Interviewer: What is the target?

Designer: It is bacterial uL23, a protein of the large ribosomal subunit. The site is its C-terminal tail, together with an N-terminal stretch and a nearby helix.

Interviewer: The target sequence is: MNAYDVIKRPVITEKNTFLMDQGQYTFEVDPKSTKHDVKAAVEEIFKVNVLAVNTINVPSKVKLKRRRGGRPIVGRTSSWKKAIVKLAPGQRIEIFEGV

The starting antibody Fv is: VH: QVQLQQSGADLVRPGASVKLSCTASGFTFTDSIMHWVKQRPEQGLEWIGRIEPSDGDTKYAPKFQDKATLTADTSSNTAYLQLSSLTSEDTAVYYCGRQGLEASWGQGTTLTVSS VL: DIVMTQSQKLMSTSVGDRVSITCKASQIILGQLAWYQQKPGQSPKPLIYLVSNRYTGVPDRFTGSGSGTDFTLTINNVQSDDLADYFCLQGFLGSFTFGAGTKLELK

A model of the two together, with the target as the first chain:
Amino acid sequence: MNAYDVIKRPVITEKNTFLMDQGQYTFEVDPKSTKHDVKAAVEEIFKVNVLAVNTINVPSKVKLKRRRGGRPIVGRTSSWKKAIVKLAPGQRIEIFEGV
Amino acid sequence: QVQLQQSGADLVRPGASVKLSCTASGFTFTDSIMHWVKQRPEQGLEWIGRIEPSDGDTKYAPKFQDKATLTADTSSNTAYLQLSSLTSEDTAVYYCGRQGLEASWGQGTTLTVSS
Amino acid sequence: DIVMTQSQKLMSTSVGDRVSITCKASQIILGQLAWYQQKPGQSPKPLIYLVSNRYTGVPDRFTGSGSGTDFTLTINNVQSDDLADYFCLQGFLGSFTFGAGTKLELK
Repeated sequence: MNAYDVIKRPVITEKNTFLMDQGQYTFEVDPKSTKHDVKAAVEEIFKVNVLAVNTINVPSKVKLKRRRGGRPIVGRTSSWKKAIVKLAPGQRIEIFEGV
Repeated sequence: QVQLQQSGADLVRPGASVKLSCTASGFTFTDSIMHWVKQRPEQGLEWIGRIEPSDGDTKYAPKFQDKATLTADTSSNTAYLQLSSLTSEDTAVYYCGRQGLEASWGQGTTLTVSS
Repeated sequence: DIVMTQSQKLMSTSVGDRVSITCKASQIILGQLAWYQQKPGQSPKPLIYLVSNRYTGVPDRFTGSGSGTDFTLTINNVQSDDLADYFCLQGFLGSFTFGAGTKLELK
């Protein structure tokens, strides 16, 4: 699997910001990717050494998307897969959040 | 509250050098990444470079590699942009910005290069 | 260098409309894209980071979307206060490039 097909985007939240201080980075990844695919992709794209990968399938959620005459319309969020990668000590990935 | 206060407008002659400043408050300056951006009249934004104040690490856009020098003074929480060998092409507004989840831009410094 | 193309230089709209501003990267940037608003005489204001995340204080009528090389800023229910220039910025691997901007004006 091509590295750019595996890694979709970085995920930055308040909860995972301090994980980044400990060399742990979160990405949205292809649902069909394995831990090995993620490790290889991160190492190829960012030129780093990955010590561990944990993947988590984030399930879809039922949502009320809009109302029409007071009746809710049922919809769902998309499911997706995230990966948390741990880098070798002293290594980091520069993630652009915005300026 | 994050605040970036830039130095005031400057009028300089061609061939000179200038040092623009950006003083930070409301965040830990040494944990930050500071960016500089150029905007010429009626033109878009051009990224100049960025600096990590903790160790002075810099990265520049290729077209500014021989024009701009970024420095930071952690004792005064101030980032600097030095521009050398000024020409009329350097007449612009220069912004500093802080990277991150609570991103902020300074108010801009107008530089005019005129004989 | 990664080129960011905003093919629409000027867009005319009306209050209440839905507007979509596009930005295309010359290569895949792994979602390291931000959107900015700039009004005359003001510094750029951050709107969106990492494709789709709003900065604090940005109204939810501003939404970002896209993947790969194609990205969109959508403004729902346009207000007169939204008339401004809009820029995208990519920051992949520490190399930063702005789009040329899209001016949004009232019909």

How should I read the results?

Designer: Every structure is a prediction, and every verdict on binding is computed from those structures rather than measured. HC and LC mark the antibody's heavy and light chains, each numbered sequentially, and unmarked residues belong to the target. Each candidate is compared with the reference, the best design so far.

Interviewer: What does HC Glu52Trp, in CDR-H2, do?

Designer: It ranks better and becomes the reference. The glutamate forms a salt bridge with Arg92 but sits near the like charge of Glu94. Tryptophan packs against both, probably relieving repulsion, while HC Asp57 picks up a salt bridge to Arg92.

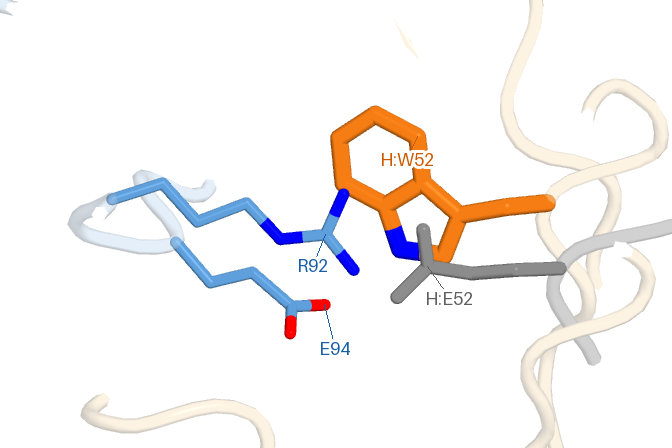
HC Glu52Trp beside Arg92 and Glu94, with the old side chain gray, the new one orange and target residues blue. Only one of the repeated predictions is pictured each time, with dashes for its possible hydrogen bonds; a bond that most other predictions lack is treated as absent in the text.

Interviewer: And HC Leu101Arg + LC Ala34Thr, in CDR-H3 and CDR-L1?

Designer: That is a predicted loss. Arginine still lies against Ile12, but threonine contacts Gly98 where alanine met Phe96. LC Gln32 also loses its packing with Phe96, so looser contact around that ring may be the cost.

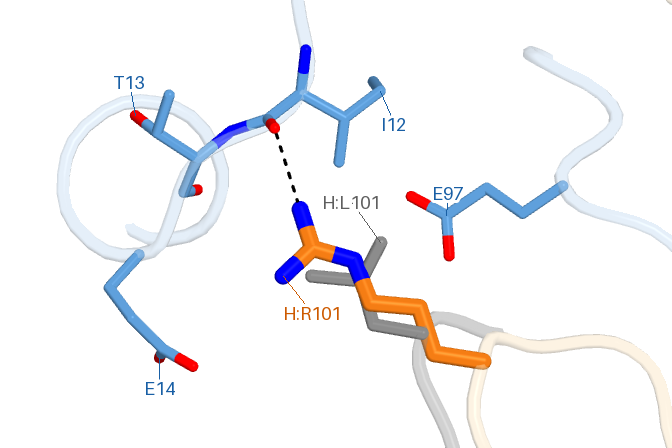
HC Leu101Arg with Ile12, Glu14 and Glu97.

Interviewer: What about HC Gly100Ser, in CDR-H3?

Designer: The ranking is essentially unchanged, so the reference stays. Either residue makes the same backbone hydrogen bond to Gly98, and the hydroxyl adds no contact.

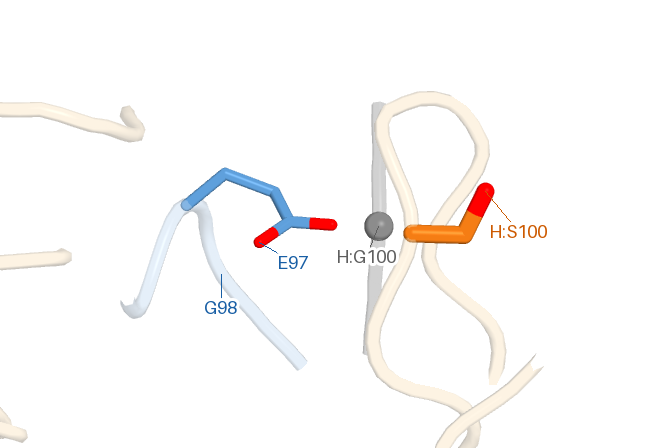
HC Gly100Ser with Glu97 and Gly98.

Interviewer: How does HC Trp52Asp + LC Gln90Trp, the latter in CDR-L3, fare?

Designer: It ranks far worse. No reliable binding arrangement emerges, so there are no new contacts to read. The candidate gives up the tryptophan against Arg92 and Glu94, and adds bulk where glutamine only grazes Phe96.

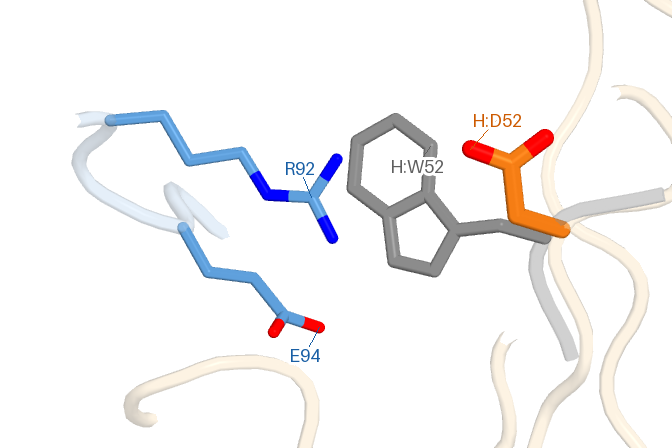
HC Trp52Asp laid onto the reference's pose, with Arg92 and Glu94.

Interviewer: Suppose it is HC Trp52Asp + HC Glu102Leu, in CDR-H2 and CDR-H3?

Designer: The predicted loss is large, and again the model cannot place the antibody with confidence. HC Glu102 has no consistent target contact to lose. Suspicion falls on the shared aspartate, which could repel Glu94, though it is not tested alone.

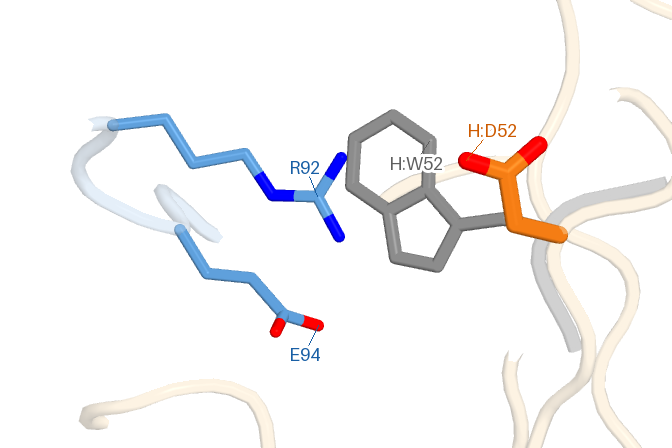
HC Trp52Asp overlaid on the reference complex, near Arg92 and Glu94.

Interviewer: What happens with LC Tyr55Leu + LC Gly91Asp, in CDR-L2 and CDR-L3?

Designer: The modelled interaction gets much weaker. Leucine loses the tyrosine's faint contact with the tail, and aspartate presses a charge against hydrophobic Phe96. Heavy-chain contacts with Glu97, Gly98 and Val99 disappear, suggesting that the tail is unseated.

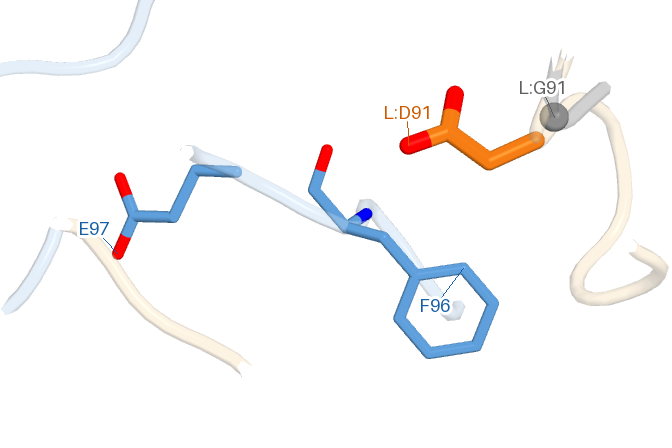
LC Gly91Asp with Phe96 and Glu97.

Interviewer: And LC Gly31Asp + LC Phe96Tyr, in CDR-L1 and CDR-L3?

Designer: This pair outperforms the reference in silico and replaces it. Where glycine merely brushes Lys8, aspartate forms a salt bridge with Arg9. Tyrosine keeps the packing against the target's Phe96 and adds a hydrogen bond to Glu94, as does HC Trp52. Both mutations supply a plausible polar partner, so the credit cannot be divided.

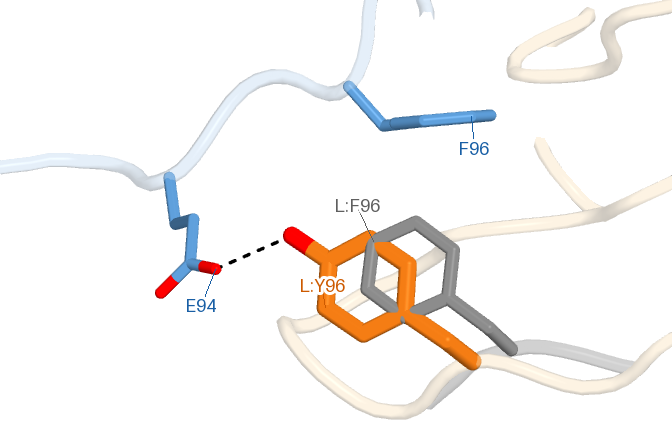
LC Phe96Tyr with the target's Glu94 and Phe96.

Interviewer: What comes of LC Leu50Arg + LC Leu89Phe, in CDR-L2 and CDR-L3?

Designer: It ranks worse. Phenylalanine meets Phe96 as leucine does. Arginine gains a hydrogen bond to the Pro10 backbone but brings positive charge near Arg9, whose salt bridge with LC Asp31 is lost. HC Gln99 also drops its hydrogen bond to Glu97, and HC Leu101 leaves Ile12.

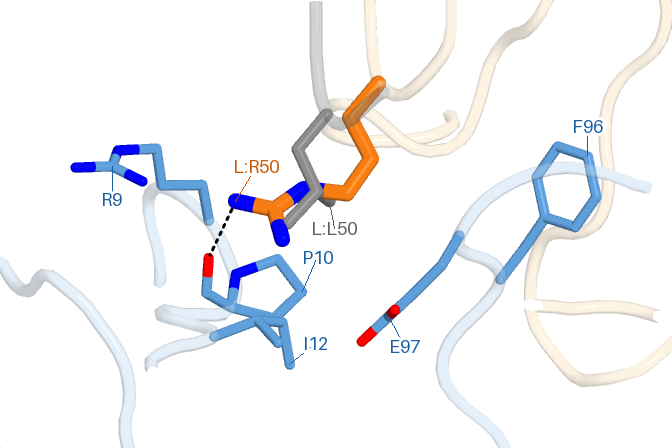
LC Leu50Arg with Arg9, Pro10, Ile12 and Glu97.

Interviewer: How about HC Gly100Asp + LC Gly91Asn?

Designer: It underperforms badly in silico. Aspartate keeps the backbone bond to Gly98 but sits near Glu97, another acid. Asparagine only skims Glu94 and Ile95, and HC Gln99 loses its bond to the Ile95 backbone. Repulsion and crowding could both contribute.

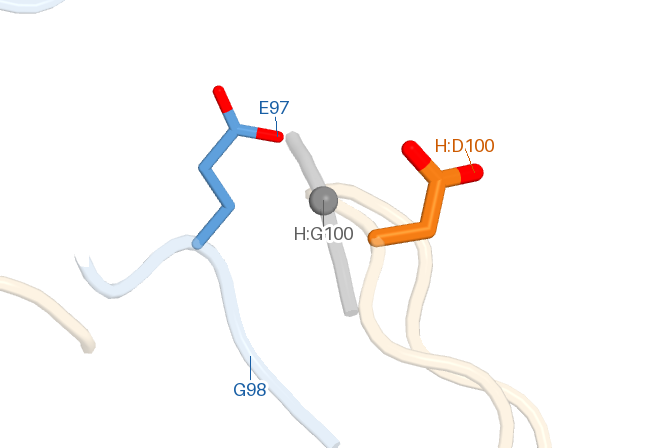
HC Gly100Asp with Glu97 and Gly98.

Interviewer: What about LC Asp31Leu + LC Tyr49Leu, the latter in the framework?

Designer: The modelled interaction weakens. LC Leu49 contacts Glu97 as the tyrosine does, while LC Leu31 touches Arg9 but cannot pair with its charge. That missing salt bridge is a likely cost, along with the lost bond between HC Gln99 and Glu97.

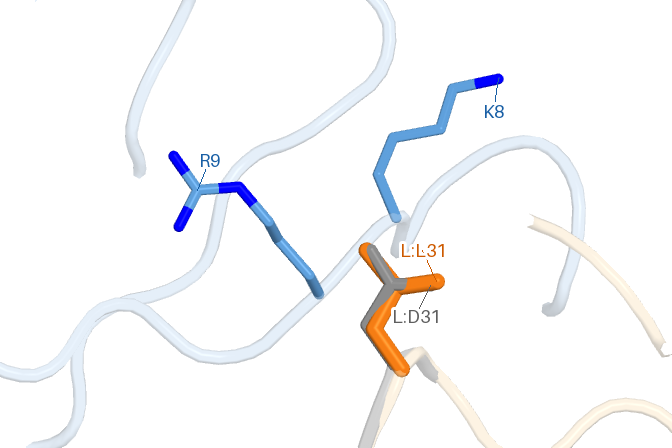
LC Asp31Leu with Lys8 and Arg9.

Interviewer: And HC Leu101Met alone?

Designer: It ranks about level, and the reference holds. Methionine keeps the contact with Ile12 and trades Glu97 for Glu14, so either hydrophobic side chain seems to serve.

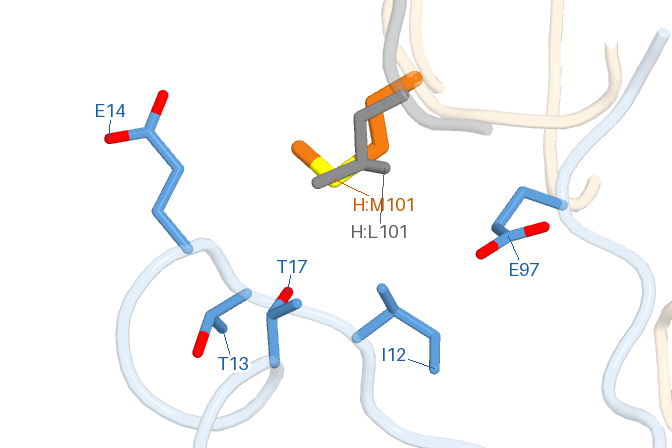
HC Leu101Met with Ile12, Glu14 and Glu97.

Interviewer: What does LC Gly91Asn do by itself?

Designer: It brings a large predicted loss. Asparagine lies against Phe96, which glycine hardly reaches, while HC Arg50 and HC Trp52 lose their packing with Glu94. I infer that a side chain here displaces the tail. This mutation alone could account for the earlier result with HC Gly100Asp.

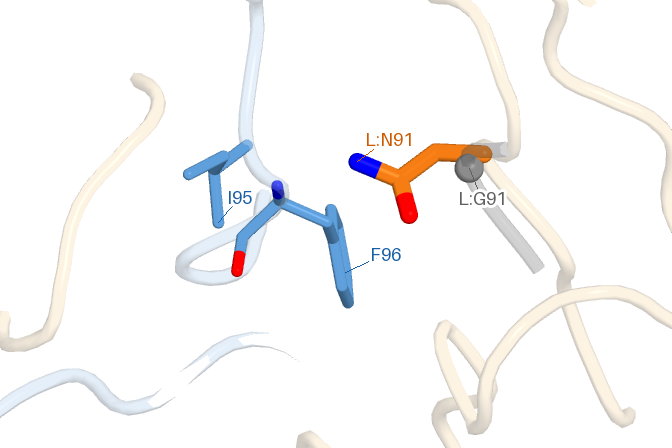
LC Gly91Asn with Ile95 and Phe96.

Interviewer: How does HC Asp31Lys + LC Gln32Met, in CDR-H1 and CDR-L1, compare?

Designer: The modelled interaction gets stronger, making this the reference. Methionine gives up glutamine's hydrogen bond to the Phe96 backbone, but adds Phe46 and Ile95 to its contacts with Pro10 and Phe96. A flexible, nonpolar side chain suits that cluster. Lysine just reaches Asp21, where the aspartate has no stable contact. The packing looks more important, but neither mutation is isolated.

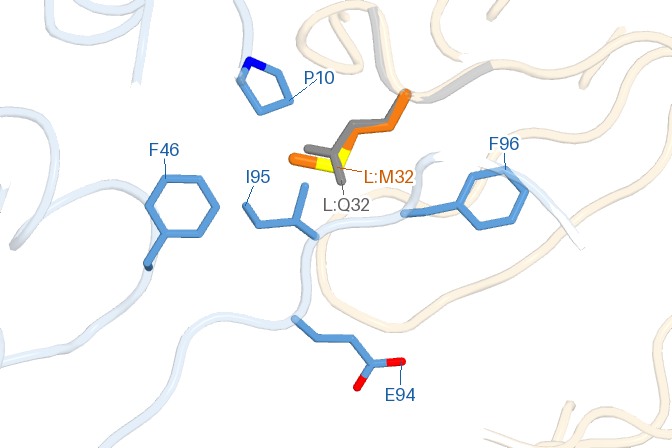
LC Gln32Met with Pro10, Phe46, Ile95 and Phe96.

Interviewer: And HC Ser54Asn + LC Asp31Pro, in CDR-H2 and CDR-L1?

Designer: That candidate underperforms in silico. Asparagine, like serine, scarcely meets Arg92. Proline touches Arg9 without a salt bridge, echoing the leucine result, and HC Trp52 loses its packing with Glu94.

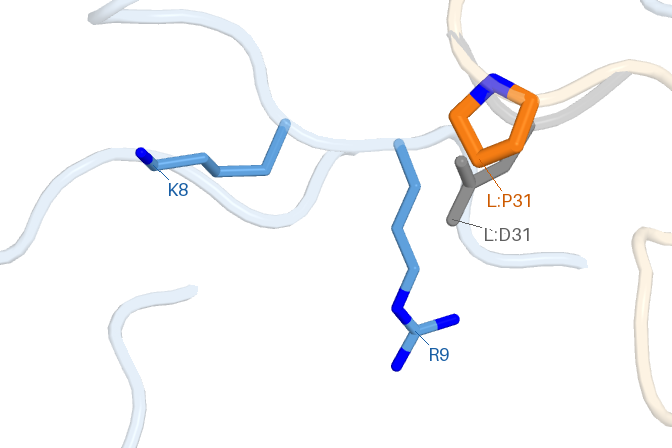
LC Asp31Pro with Lys8 and Arg9.

Interviewer: What about HC Trp52Asp + HC Ala103Trp, in CDR-H2 and CDR-H3?

Designer: It ranks much worse. Aspartate swaps the tryptophan's packing for a salt bridge to Arg92, but HC Asp55 loses its own. HC Trp103 contacts Phe96 and the Glu97 backbone, whereas alanine meets Val99. HC His35 loses Val99 too, so the bulk may be shifting the tail's end.

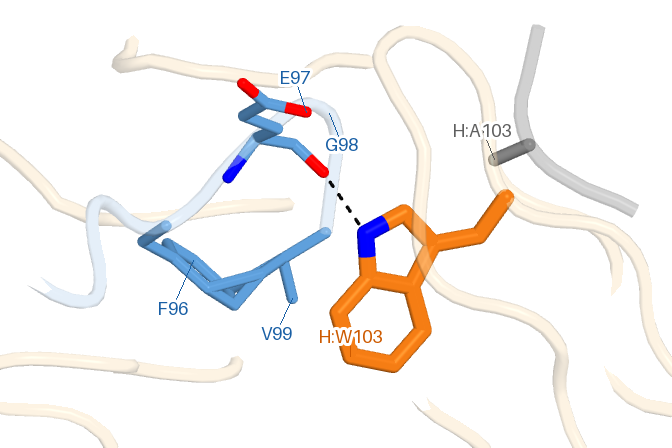
HC Ala103Trp with Phe96, Glu97, Gly98 and Val99.

Interviewer: How does HC Ser54Gly + LC Leu50Lys do?

Designer: It gives a predicted loss. Glycine sheds only a marginal contact with Arg92. Lysine bonds to the Pro10 backbone but loses leucine's packing with Ile12 and backbone bond to Glu97. As with arginine, HC Leu101 leaves Ile12 and HC Gln99 loses its bond to Glu97.

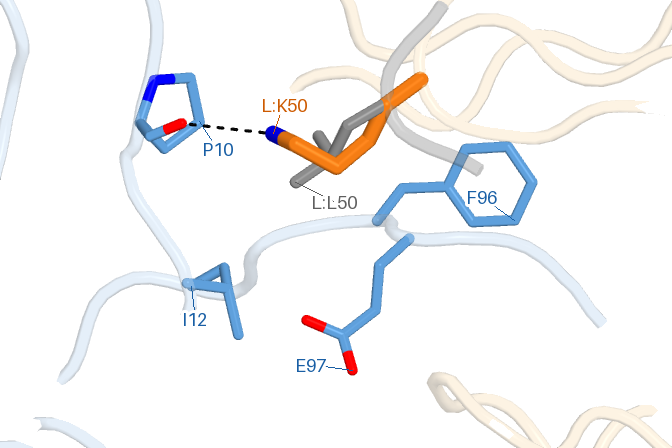
LC Leu50Lys with Pro10, Ile12 and Glu97.

Interviewer: And HC His35Met + LC Leu50Arg, in CDR-H1 and CDR-L2?

Designer: The modelled interaction gets far weaker. Methionine preserves the contact with Val99. Arginine again approaches Arg9, and the same Ile12 and Glu97 contacts go as with lysine. A long cation seems to disturb this patch, though the contacts do not explain why this drop is larger.

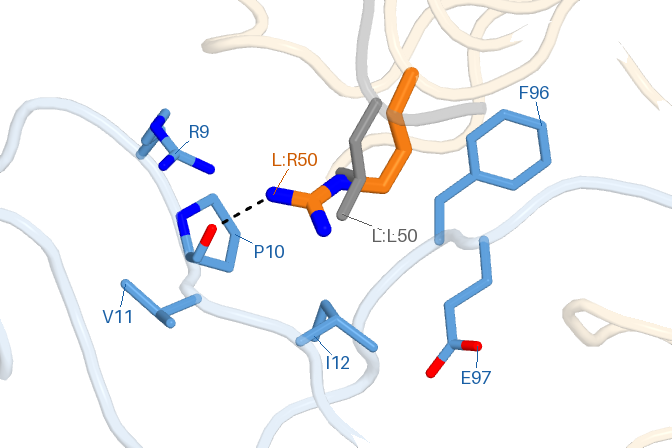
LC Leu50Arg with Arg9, Pro10, Ile12 and Glu97.

Interviewer: Which design comes out on top?

Designer: The one carrying HC Asp31Lys + HC Glu52Trp + LC Gly31Asp + LC Gln32Met + LC Phe96Tyr. It ranks far better than the start, with a confidently predicted interface.

Its sequence is: VH: QVQLQQSGADLVRPGASVKLSCTASGFTFTKSIMHWVKQRPEQGLEWIGRIWPSDGDTKYAPKFQDKATLTADTSSNTAYLQLSSLTSEDTAVYYCGRQGLEASWGQGTTLTVSS VL: DIVMTQSQKLMSTSVGDRVSITCKASQIILDMLAWYQQKPGQSPKPLIYLVSNRYTGVPDRFTGSGSGTDFTLTINNVQSDDLADYFCLQGFLGSYTFGAGTKLELK

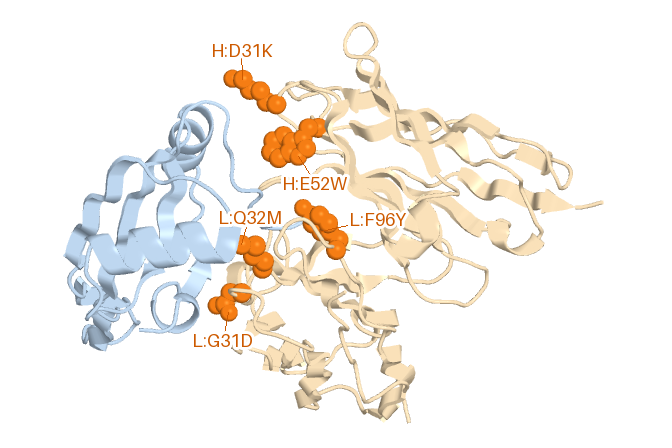
The final complex, with the target pale blue, the binder pale orange and side chains that differ from the start as orange spheres.

Interviewer: So what does this target want from a binder?

Designer: The predictions favor a close fit around the tail. Phe96 is surrounded by LC Met32, LC Ala34, LC Leu89 and LC Tyr96. HC Gln99 and HC Gly100 hydrogen-bond to the tail's backbone, and HC Trp105 and LC Tyr36 hold Val99. Nonpolar side chains at LC 50 and HC 101 cover Ile12, while LC Leu30, LC Phe92 and LC Leu93 cover the patch formed by Tyr4, Ile45 and Phe46.

Around that core, they favor an acid at LC 31 for Arg9, tryptophan at HC 52 across Arg92 and Glu94, and acids at HC 55 and HC 57 for Arg92. Glu94 is served by HC Arg50 and the LC Tyr96 hydroxyl.

They favor keeping glycine at LC 91, and avoiding acids at HC 52 and positive charge at LC 50. Bulk at HC 103 and an acid at HC 100 are also suspect, though each appears only alongside another doubtful mutation.